Antibody Fv design against a Mycobacteriales alpha/beta hydrolase

The target is an alpha/beta hydrolase from Mycobacteriales, possibly a single domain of it. Its site combines helices, strands and neighboring loops.

Target sequence: MYLAEFVAPGPLTDDIADELSWKTAEFTSRIVLIVHGRRVGAQCLSLCWKELKIRRGTAVAVTTDRGFHPPDLEDRRALKEFTELFQTLTARR

Starting Fv: VH: EVQLVESGGGLVQPGGSLKLSCAASGFTFSDYETHWVRQASGKGLEWVGRIILDWDFEATAYAASMRGRLTISRDDSKNTAFLQMNSLKSDDTAMYYCVINFNRLFLQWGQGTLVTVSS VL: DIVMTQSPLSLSVTPGEPASISCRSSQSSPYSHSRTSVEWYLQKPGQSPQPLIYLHSKRASGVPDRFSGSGSGTDFTLKIIRVEAEDAGTYYCMQQSSKPATFGQGTRLEIK

The two are predicted to dock like this:
Amino acid sequence: MYLAEFVAPGPLTDDIADELSWKTAEFTSRIVLIVHGRRVGAQCLSLCWKELKIRRGTAVAVTTDRGFHPPDLEDRRALKEFTELFQTLTARR
Amino acid sequence: EVQLVESGGGLVQPGGSLKLSCAASGFTFSDYETHWVRQASGKGLEWVGRIILDWDFEATAYAASMRGRLTISRDDSKNTAFLQMNSLKSDDTAMYYCVINFNRLFLQWGQGTLVTVSS
Amino acid sequence: DIVMTQSPLSLSVTPGEPASISCRSSQSSPYSHSRTSVEWYLQKPGQSPQPLIYLHSKRASGVPDRFSGSGSGTDFTLKIIRVEAEDAGTYYCMQQSSKPATFGQGTRLEIK
């Protein structure tokens, strides 16, 4: 299991949440967000992003672990690429 | 071994109700989206609905053609999903598949259970 | 709803020859800046569908490399380099970029 922690540069929107949900499909890893002490699968962000109440300054953790396969290298790449996209998209807020 | 097994299909009269089950083995059901897809005899595939259950929430969605007549639920303690169908019509006659969606792929399908709506 | 249109609806192929199936979506998502993707499934006679391709070009686990997917925008293609007898069945494209998920009408592949 790999972990990244950061402070959200800005809020989510419908479009950002949808894009992040789509990004998870590039990997076979399970990608999980941890926000305000809650865990949610990243593929579900398009449905639940409002409940997470993410705004500029919110502490965000992202983990990756096994999905249907065990390749350790994909889990690190998934974490890096997802986290970078999250920060890029929310920085425009 | 990963398996999905549907059950509960059968013959029902128009206006009747039926509850389908989908039992999962070899994986944890709560980690994935559960979808239902149907196929009328000699025809193509049609999405019916889905349920997402992840730690803190549950969300459902249904095809417009089935609106108000379906309830999808999941019992994670039994590793089983359900499709409750009400007010059935003859054009609901189809094979009903339970499907696991992961990373925008309907990755695992069951063998299907046949629902026949006929007088 | 997004309409997925397959072409051809039926084709007959000699073993060892290539096959190509196209799928066109009625629109792409205006709110996604990265992509629209299409999935491909094979339903062999008497069986449930099985996954072949997702995200328009990635092979599902266990799918032979003679299968490939491509496309972008609204136009997507499934190719089989050298058709084998076991490839017979009905091929479906599907999109789940927009809700609800929708399937193409299917392409029946017969082996001569």

Binder residues are marked HC (heavy chain) or LC (light chain), and unmarked residues belong to the target. Numbering runs sequentially along each chain. At the start, the second HC loop lies against R38, R39, G41, L47 and C48, while the third reaches W22, A25, F27, T28 and F68. The LC meets the helix carrying E19, W22 and E26. All structures here are computational predictions, and each effect is calculated at the interface rather than measured.

1. The first variant combines HC D31→Y and LC Y54→D. The original aspartate hydrogen-bonds through its backbone to R30, and the original tyrosine grazes A25 and T28. Predicted binding is reduced. The variant cannot be placed reliably on the target, and neither change can be singled out as the cause.

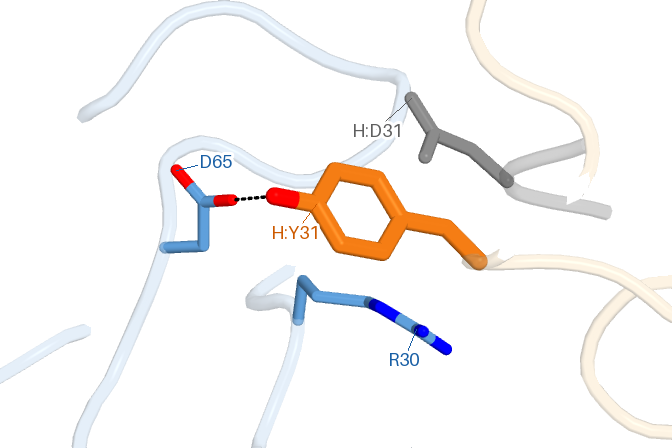
HC D31→Y beside R30 and D65, with the old side chain gray, the new one orange and target residues blue. Only one of the repeated predictions is pictured each time, with dashes for its possible hydrogen bonds; the text follows the consensus of the predictions, so the two can differ.

2. HC I52→D replaces an isoleucine resting against L47. The change is computed to be unfavorable, and no dependable pose emerges. A carboxylate is probably a poor partner for leucine, which offers nothing to replace the water the charge would shed.

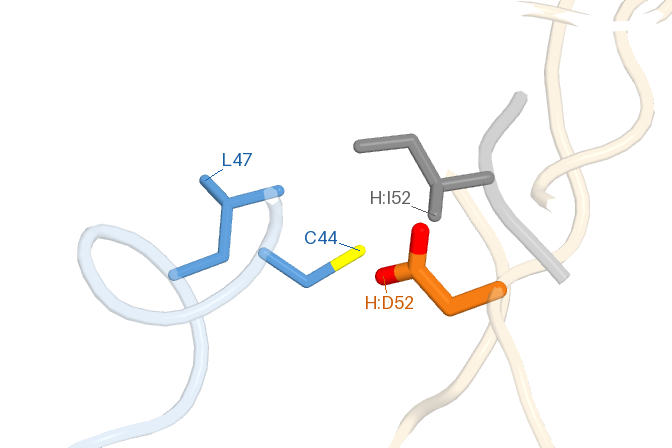
HC I52→D with target C44 and L47.

3. LC S32→H alters a serine with no consistent target contact. Predicted binding is unchanged. The histidine brushes D15, and the HC D56 backbone gains a hydrogen bond to R38, apparently too little to matter. The serine stays.

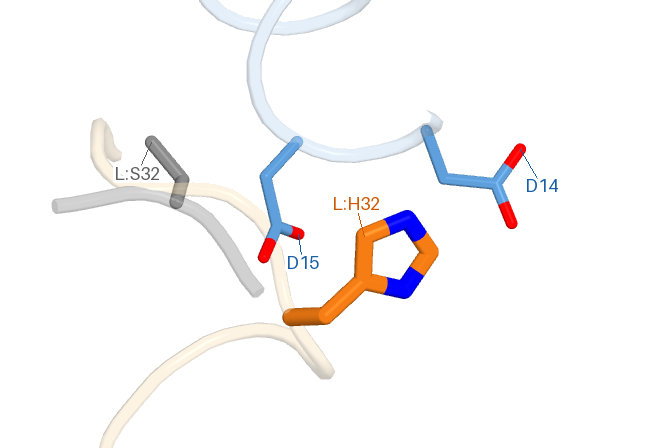
LC S32→H near D14 and D15, with the old binder overlaid on the new pose.

4. HC R50→V shortens an arginine that only just reaches L47. This variant scores below the starting design and has no reliable pose. So faint a contact does not explain the loss, though the arginine may support the surrounding binder loops.

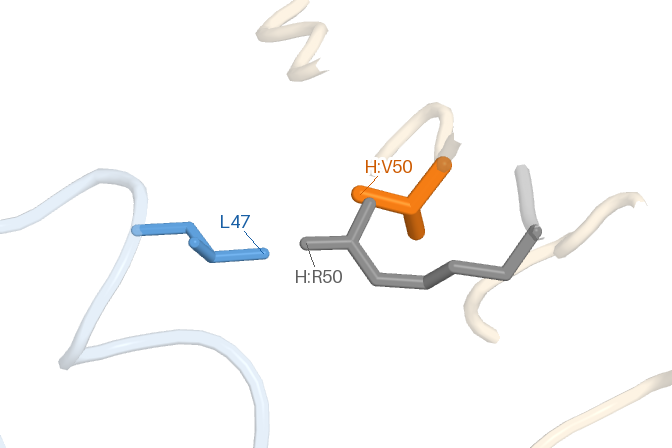
HC R50→V with target L47.

5. LC K58→Y replaces a lysine hydrogen-bonded to the E26 backbone. Predicted affinity falls, and the variant's placement is uncertain. A rigid ring may be unable to reach that backbone as the flexible amine does.

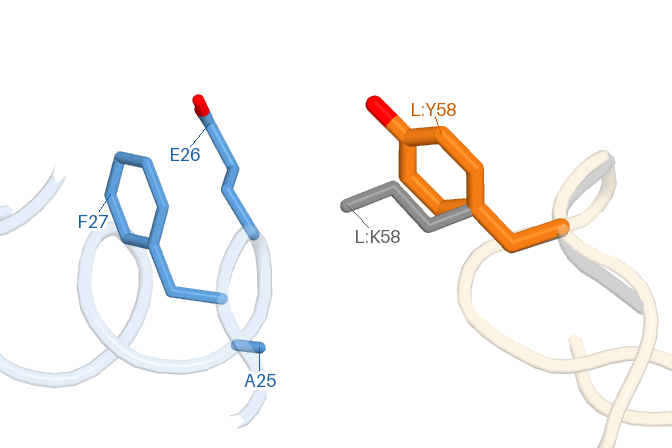
LC K58→Y near A25, E26 and F27, with the variant overlaid on the earlier pose.

6. HC Y32→I and HC D56→Q change residues that lie against F68 and R38, respectively. The pair is predicted to be harmless but brings no gain. The isoleucine skims R30, Q43 and F68, and the glutamine skims R38. New packing of HC F27 and HC I100 against F68, and of HC F102 against S29, may compensate. The starting Fv remains the best design so far.

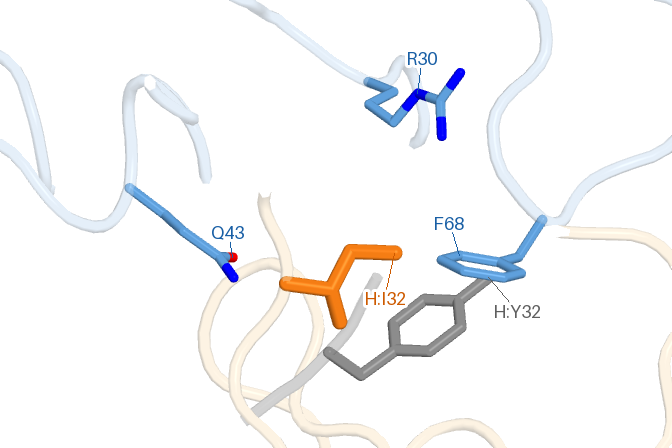
HC Y32→I with target R30, Q43 and F68.

7. HC D31→S trims the aspartate whose backbone bonds to R30. Predicted binding is improved, and the change is kept. The serine sits against R30 and bonds through its backbone to Q43, while HC N103 gains a hydrogen bond to the T24 backbone. A small side chain plausibly lets the loop settle closer.

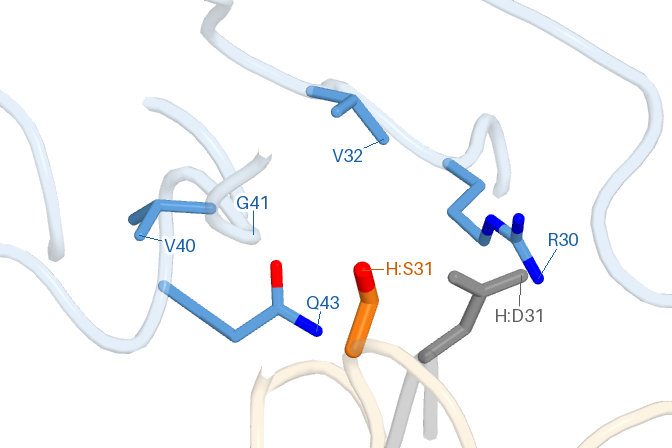
HC D31→S near R30, G41 and Q43, with the old binder overlaid on the new pose.

8. HC R104→Y and LC R35→I replace two arginines. In the best design so far both contact W22, and LC R35 forms a salt bridge with E19. Predicted affinity falls sharply, with no trustworthy pose. Losing two positive charges beside an acidic helix could be responsible, as could a poor fit for tyrosine, but the effects cannot be separated.

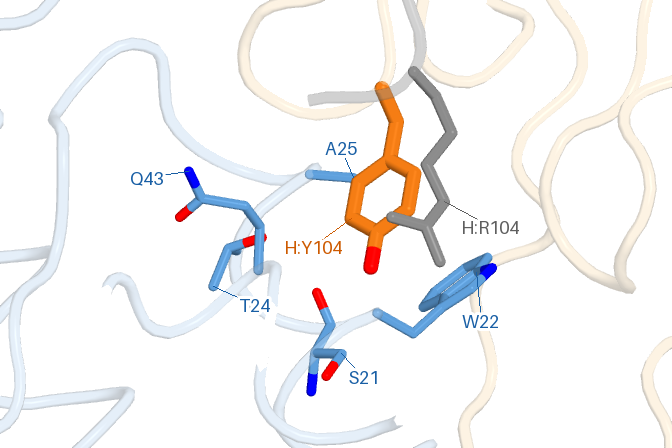
HC R104→Y with target S21, W22, A25 and Q43.

9. HC E33→W and HC L105→R change two residues that lack a stable target contact. The variant scores far above the best design so far and takes its place. The tryptophan packs against Q43 and C44, and the arginine lightly touches A25, F27, T28 and F68. HC D54 gains contacts with Q43 and C44, and HC W55 with V40, although HC N103 leaves A25 and LC L55 leaves W22. The broad indole may fill unused space against the helix, but either change could drive the gain.

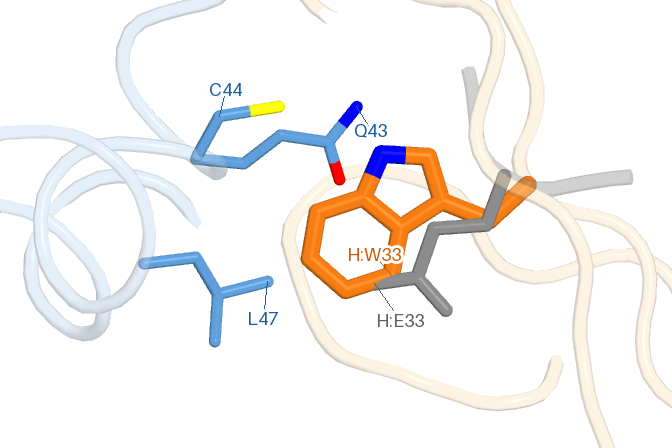
HC E33→W with target Q43, C44 and L47.

10. HC W55→M accompanies HC R104→H. The tryptophan covers V32, R39 and V40, while the arginine hydrogen-bonds to S21 and S46 and contacts W22 and Q43. The pair is predicted to be helpful and is carried forward. Methionine covers the same strand residues. Histidine bonds to both the side chain and backbone of S21 and still rests on W22 and Q43. HC D54 trades its Q43 bond for a salt bridge with R30, and HC N101 now bonds to Q43. Together, the smaller side chains may allow a snugger fit.

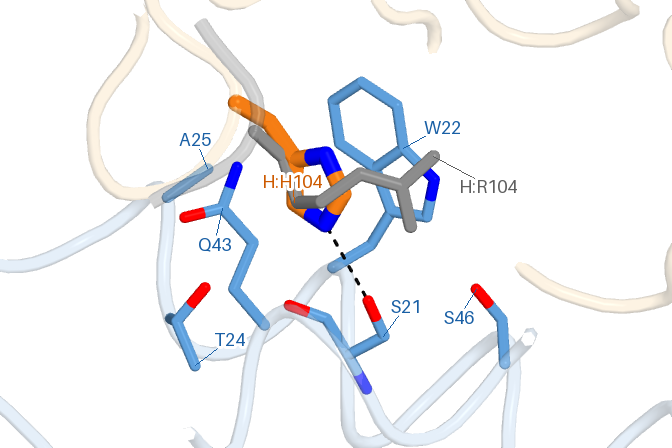
HC R104→H with target S21, W22, Q43 and S46.

11. LC S37→K and LC L55→F enlarge two residues lying on W22, with the leucine also touching A25 and E26. Predicted affinity holds level, and neither is kept. The lysine adds a salt bridge with D18, and nearby LC residues bond to D15 and E19, but the phenylalanine does not reach E26. The new polar bonds may only repay the cost of displacing water.

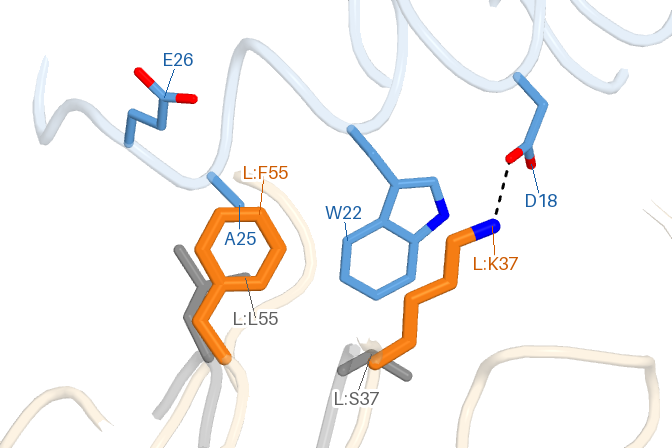
LC S37→K and LC L55→F with target D18, W22, A25 and E26.

12. HC N103→Y replaces an asparagine that hydrogen-bonds to the backbones of T24, F27 and S29. The change is computed to be strongly unfavorable. Tyrosine packs broadly and bonds to the S29 and I31 backbones, but the T24 and F27 bonds disappear. HC N101 loses its Q43 bond, HC H104 its Q43 packing, and LC Q96 its W22 contact. The compact amide probably matches this backbone turn, whereas the ring displaces its neighbors.

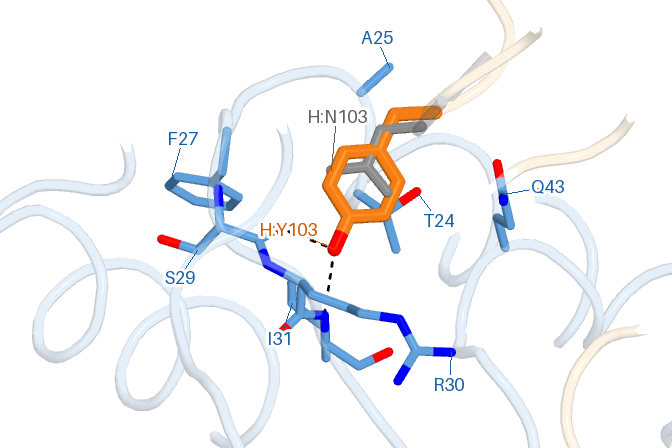
HC N103→Y with target T24, F27, S29, I31 and Q43.

13. LC Y31→N removes a ring lying along D14, D15 and D18. The variant scores about even with the best design so far and is set aside. Asparagine makes no lasting contact, which suggests that packing on this acidic patch contributes little.

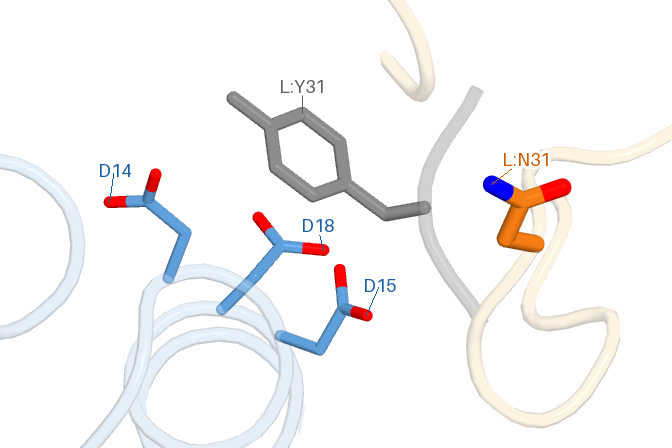
LC Y31→N with target D14, D15 and D18.

14. HC N101→K comes with LC R35→M. The asparagine bonds to Q43, and the arginine forms a salt bridge with E26 while sitting near the positive K23. Predicted binding is unchanged, so the originals stay. The lysine finds no steady partner, and the methionine grazes W22 and E26. Relief of repulsion from K23 and a restored bond from HC D54 to Q43 may offset the losses.

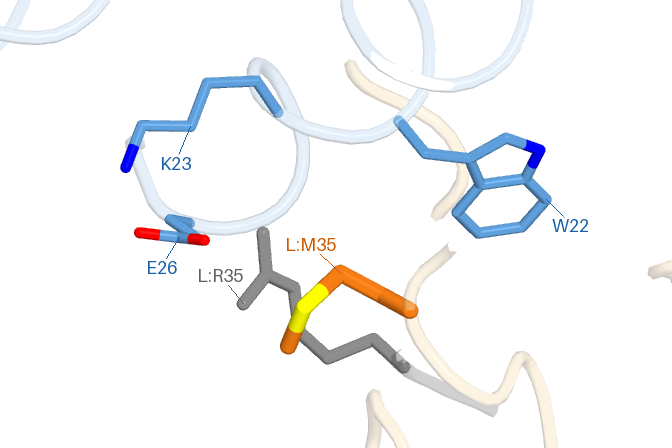
LC R35→M with target W22, K23 and E26.

15. HC D54→S is paired with HC F102→Y. The aspartate forms the R30 salt bridge and contacts G41 and C44, while the phenylalanine lies among S29, R30, G67 and F68. The pair is predicted to be very harmful. Serine keeps G41 and C44 but loses the salt bridge. Tyrosine shifts toward T28 and bonds to the R30 backbone, and HC D56 stops packing against R38. The lost charge pair, the added hydroxyl or both could be responsible.

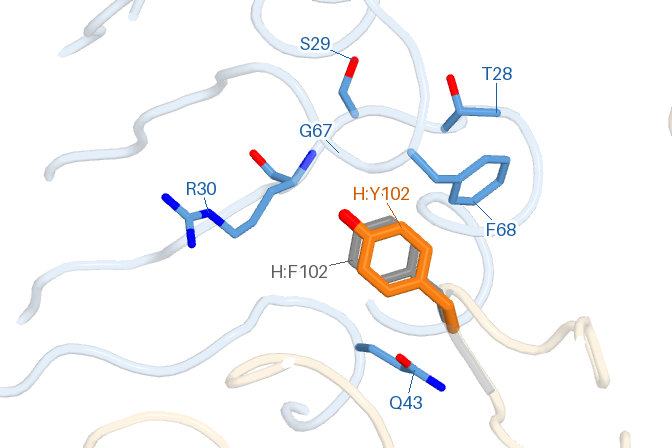
HC F102→Y with target T28, S29, R30, G67 and F68.

16. HC F57→Y and HC F102→P change two phenylalanines, the first against C44, L47 and C48 and the second against S29, R30, G67 and F68. The combination is computed to be neutral and is not adopted. Tyrosine keeps the same partners, while proline retains only F68. HC V2, HC Y32 and HC I100 close in on F68, perhaps making up for the missing ring.

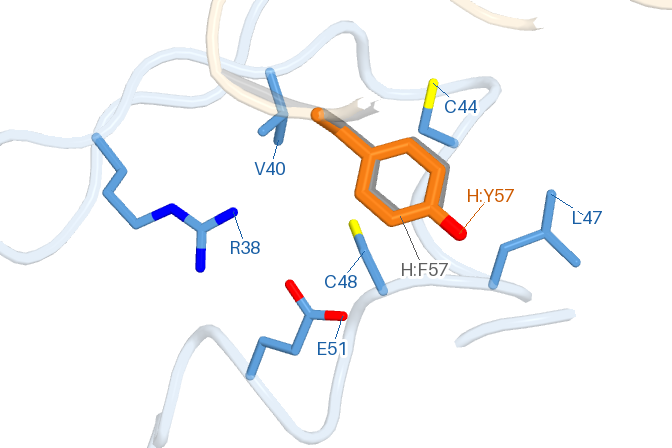
HC F57→Y with target C44, L47, C48 and E51.

17. HC M55→L swaps the methionine covering V32, R39 and V40. Predicted affinity stays about the same, and methionine is retained. Leucine covers the same residues, although HC D54 loses its bond to the G41 backbone. This patch seems to accept either medium-sized hydrophobic side chain.

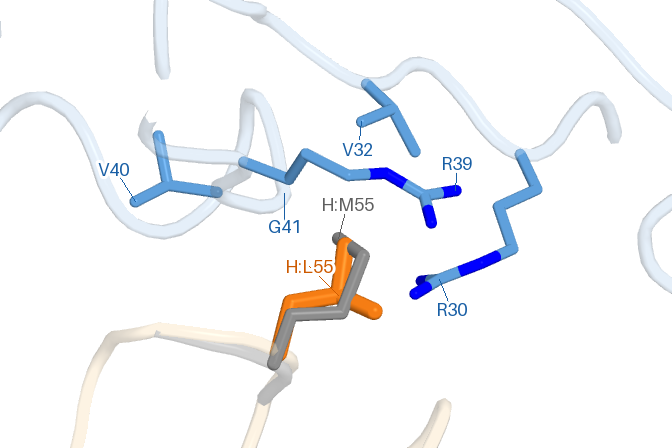
HC M55→L with target V32, R39, V40 and G41.

The best design overall is variant 10, which carries HC D31→S, HC E33→W, HC W55→M, HC R104→H and HC L105→R with the original LC. Its interface is modelled with confidence, and its predicted binding is greatly improved over the start.

Final sequence: VH: EVQLVESGGGLVQPGGSLKLSCAASGFTFSSYWTHWVRQASGKGLEWVGRIILDMDFEATAYAASMRGRLTISRDDSKNTAFLQMNSLKSDDTAMYYCVINFNHRFLQWGQGTLVTVSS VL: DIVMTQSPLSLSVTPGEPASISCRSSQSSPYSHSRTSVEWYLQKPGQSPQPLIYLHSKRASGVPDRFSGSGSGTDFTLKIIRVEAEDAGTYYCMQQSSKPATFGQGTRLEIK

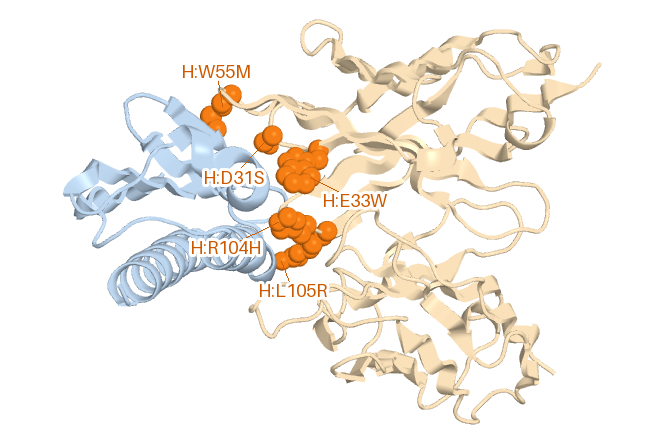
The final complex, with the target pale blue, the binder pale orange and side chains that differ from the start as orange spheres.

The predictions favor an interface carried by the HC loops around R30, Q43 and C44. They favor a small residue at HC 31 and a compact amide at HC 103 to bond with the target backbone. Tryptophan at HC 33, against Q43, C44 and L47, is favored jointly with arginine at HC 105, which bonds to the A25 and F27 backbones in the final model. Histidine at HC 104, by S21 and W22, is favored jointly with methionine at HC 55, where leucine also serves. HC 57 keeps its contacts with either phenylalanine or tyrosine, and extra LC bonds to the acidic helix bring no predicted gain.

The predictions disfavor aspartate at HC 52, valine at HC 50, and tyrosine at LC 58 or especially HC 103. Three more penalties are known only as pairs: HC D31→Y with LC Y54→D and, more severely, HC R104→Y with LC R35→I and HC D54→S with HC F102→Y.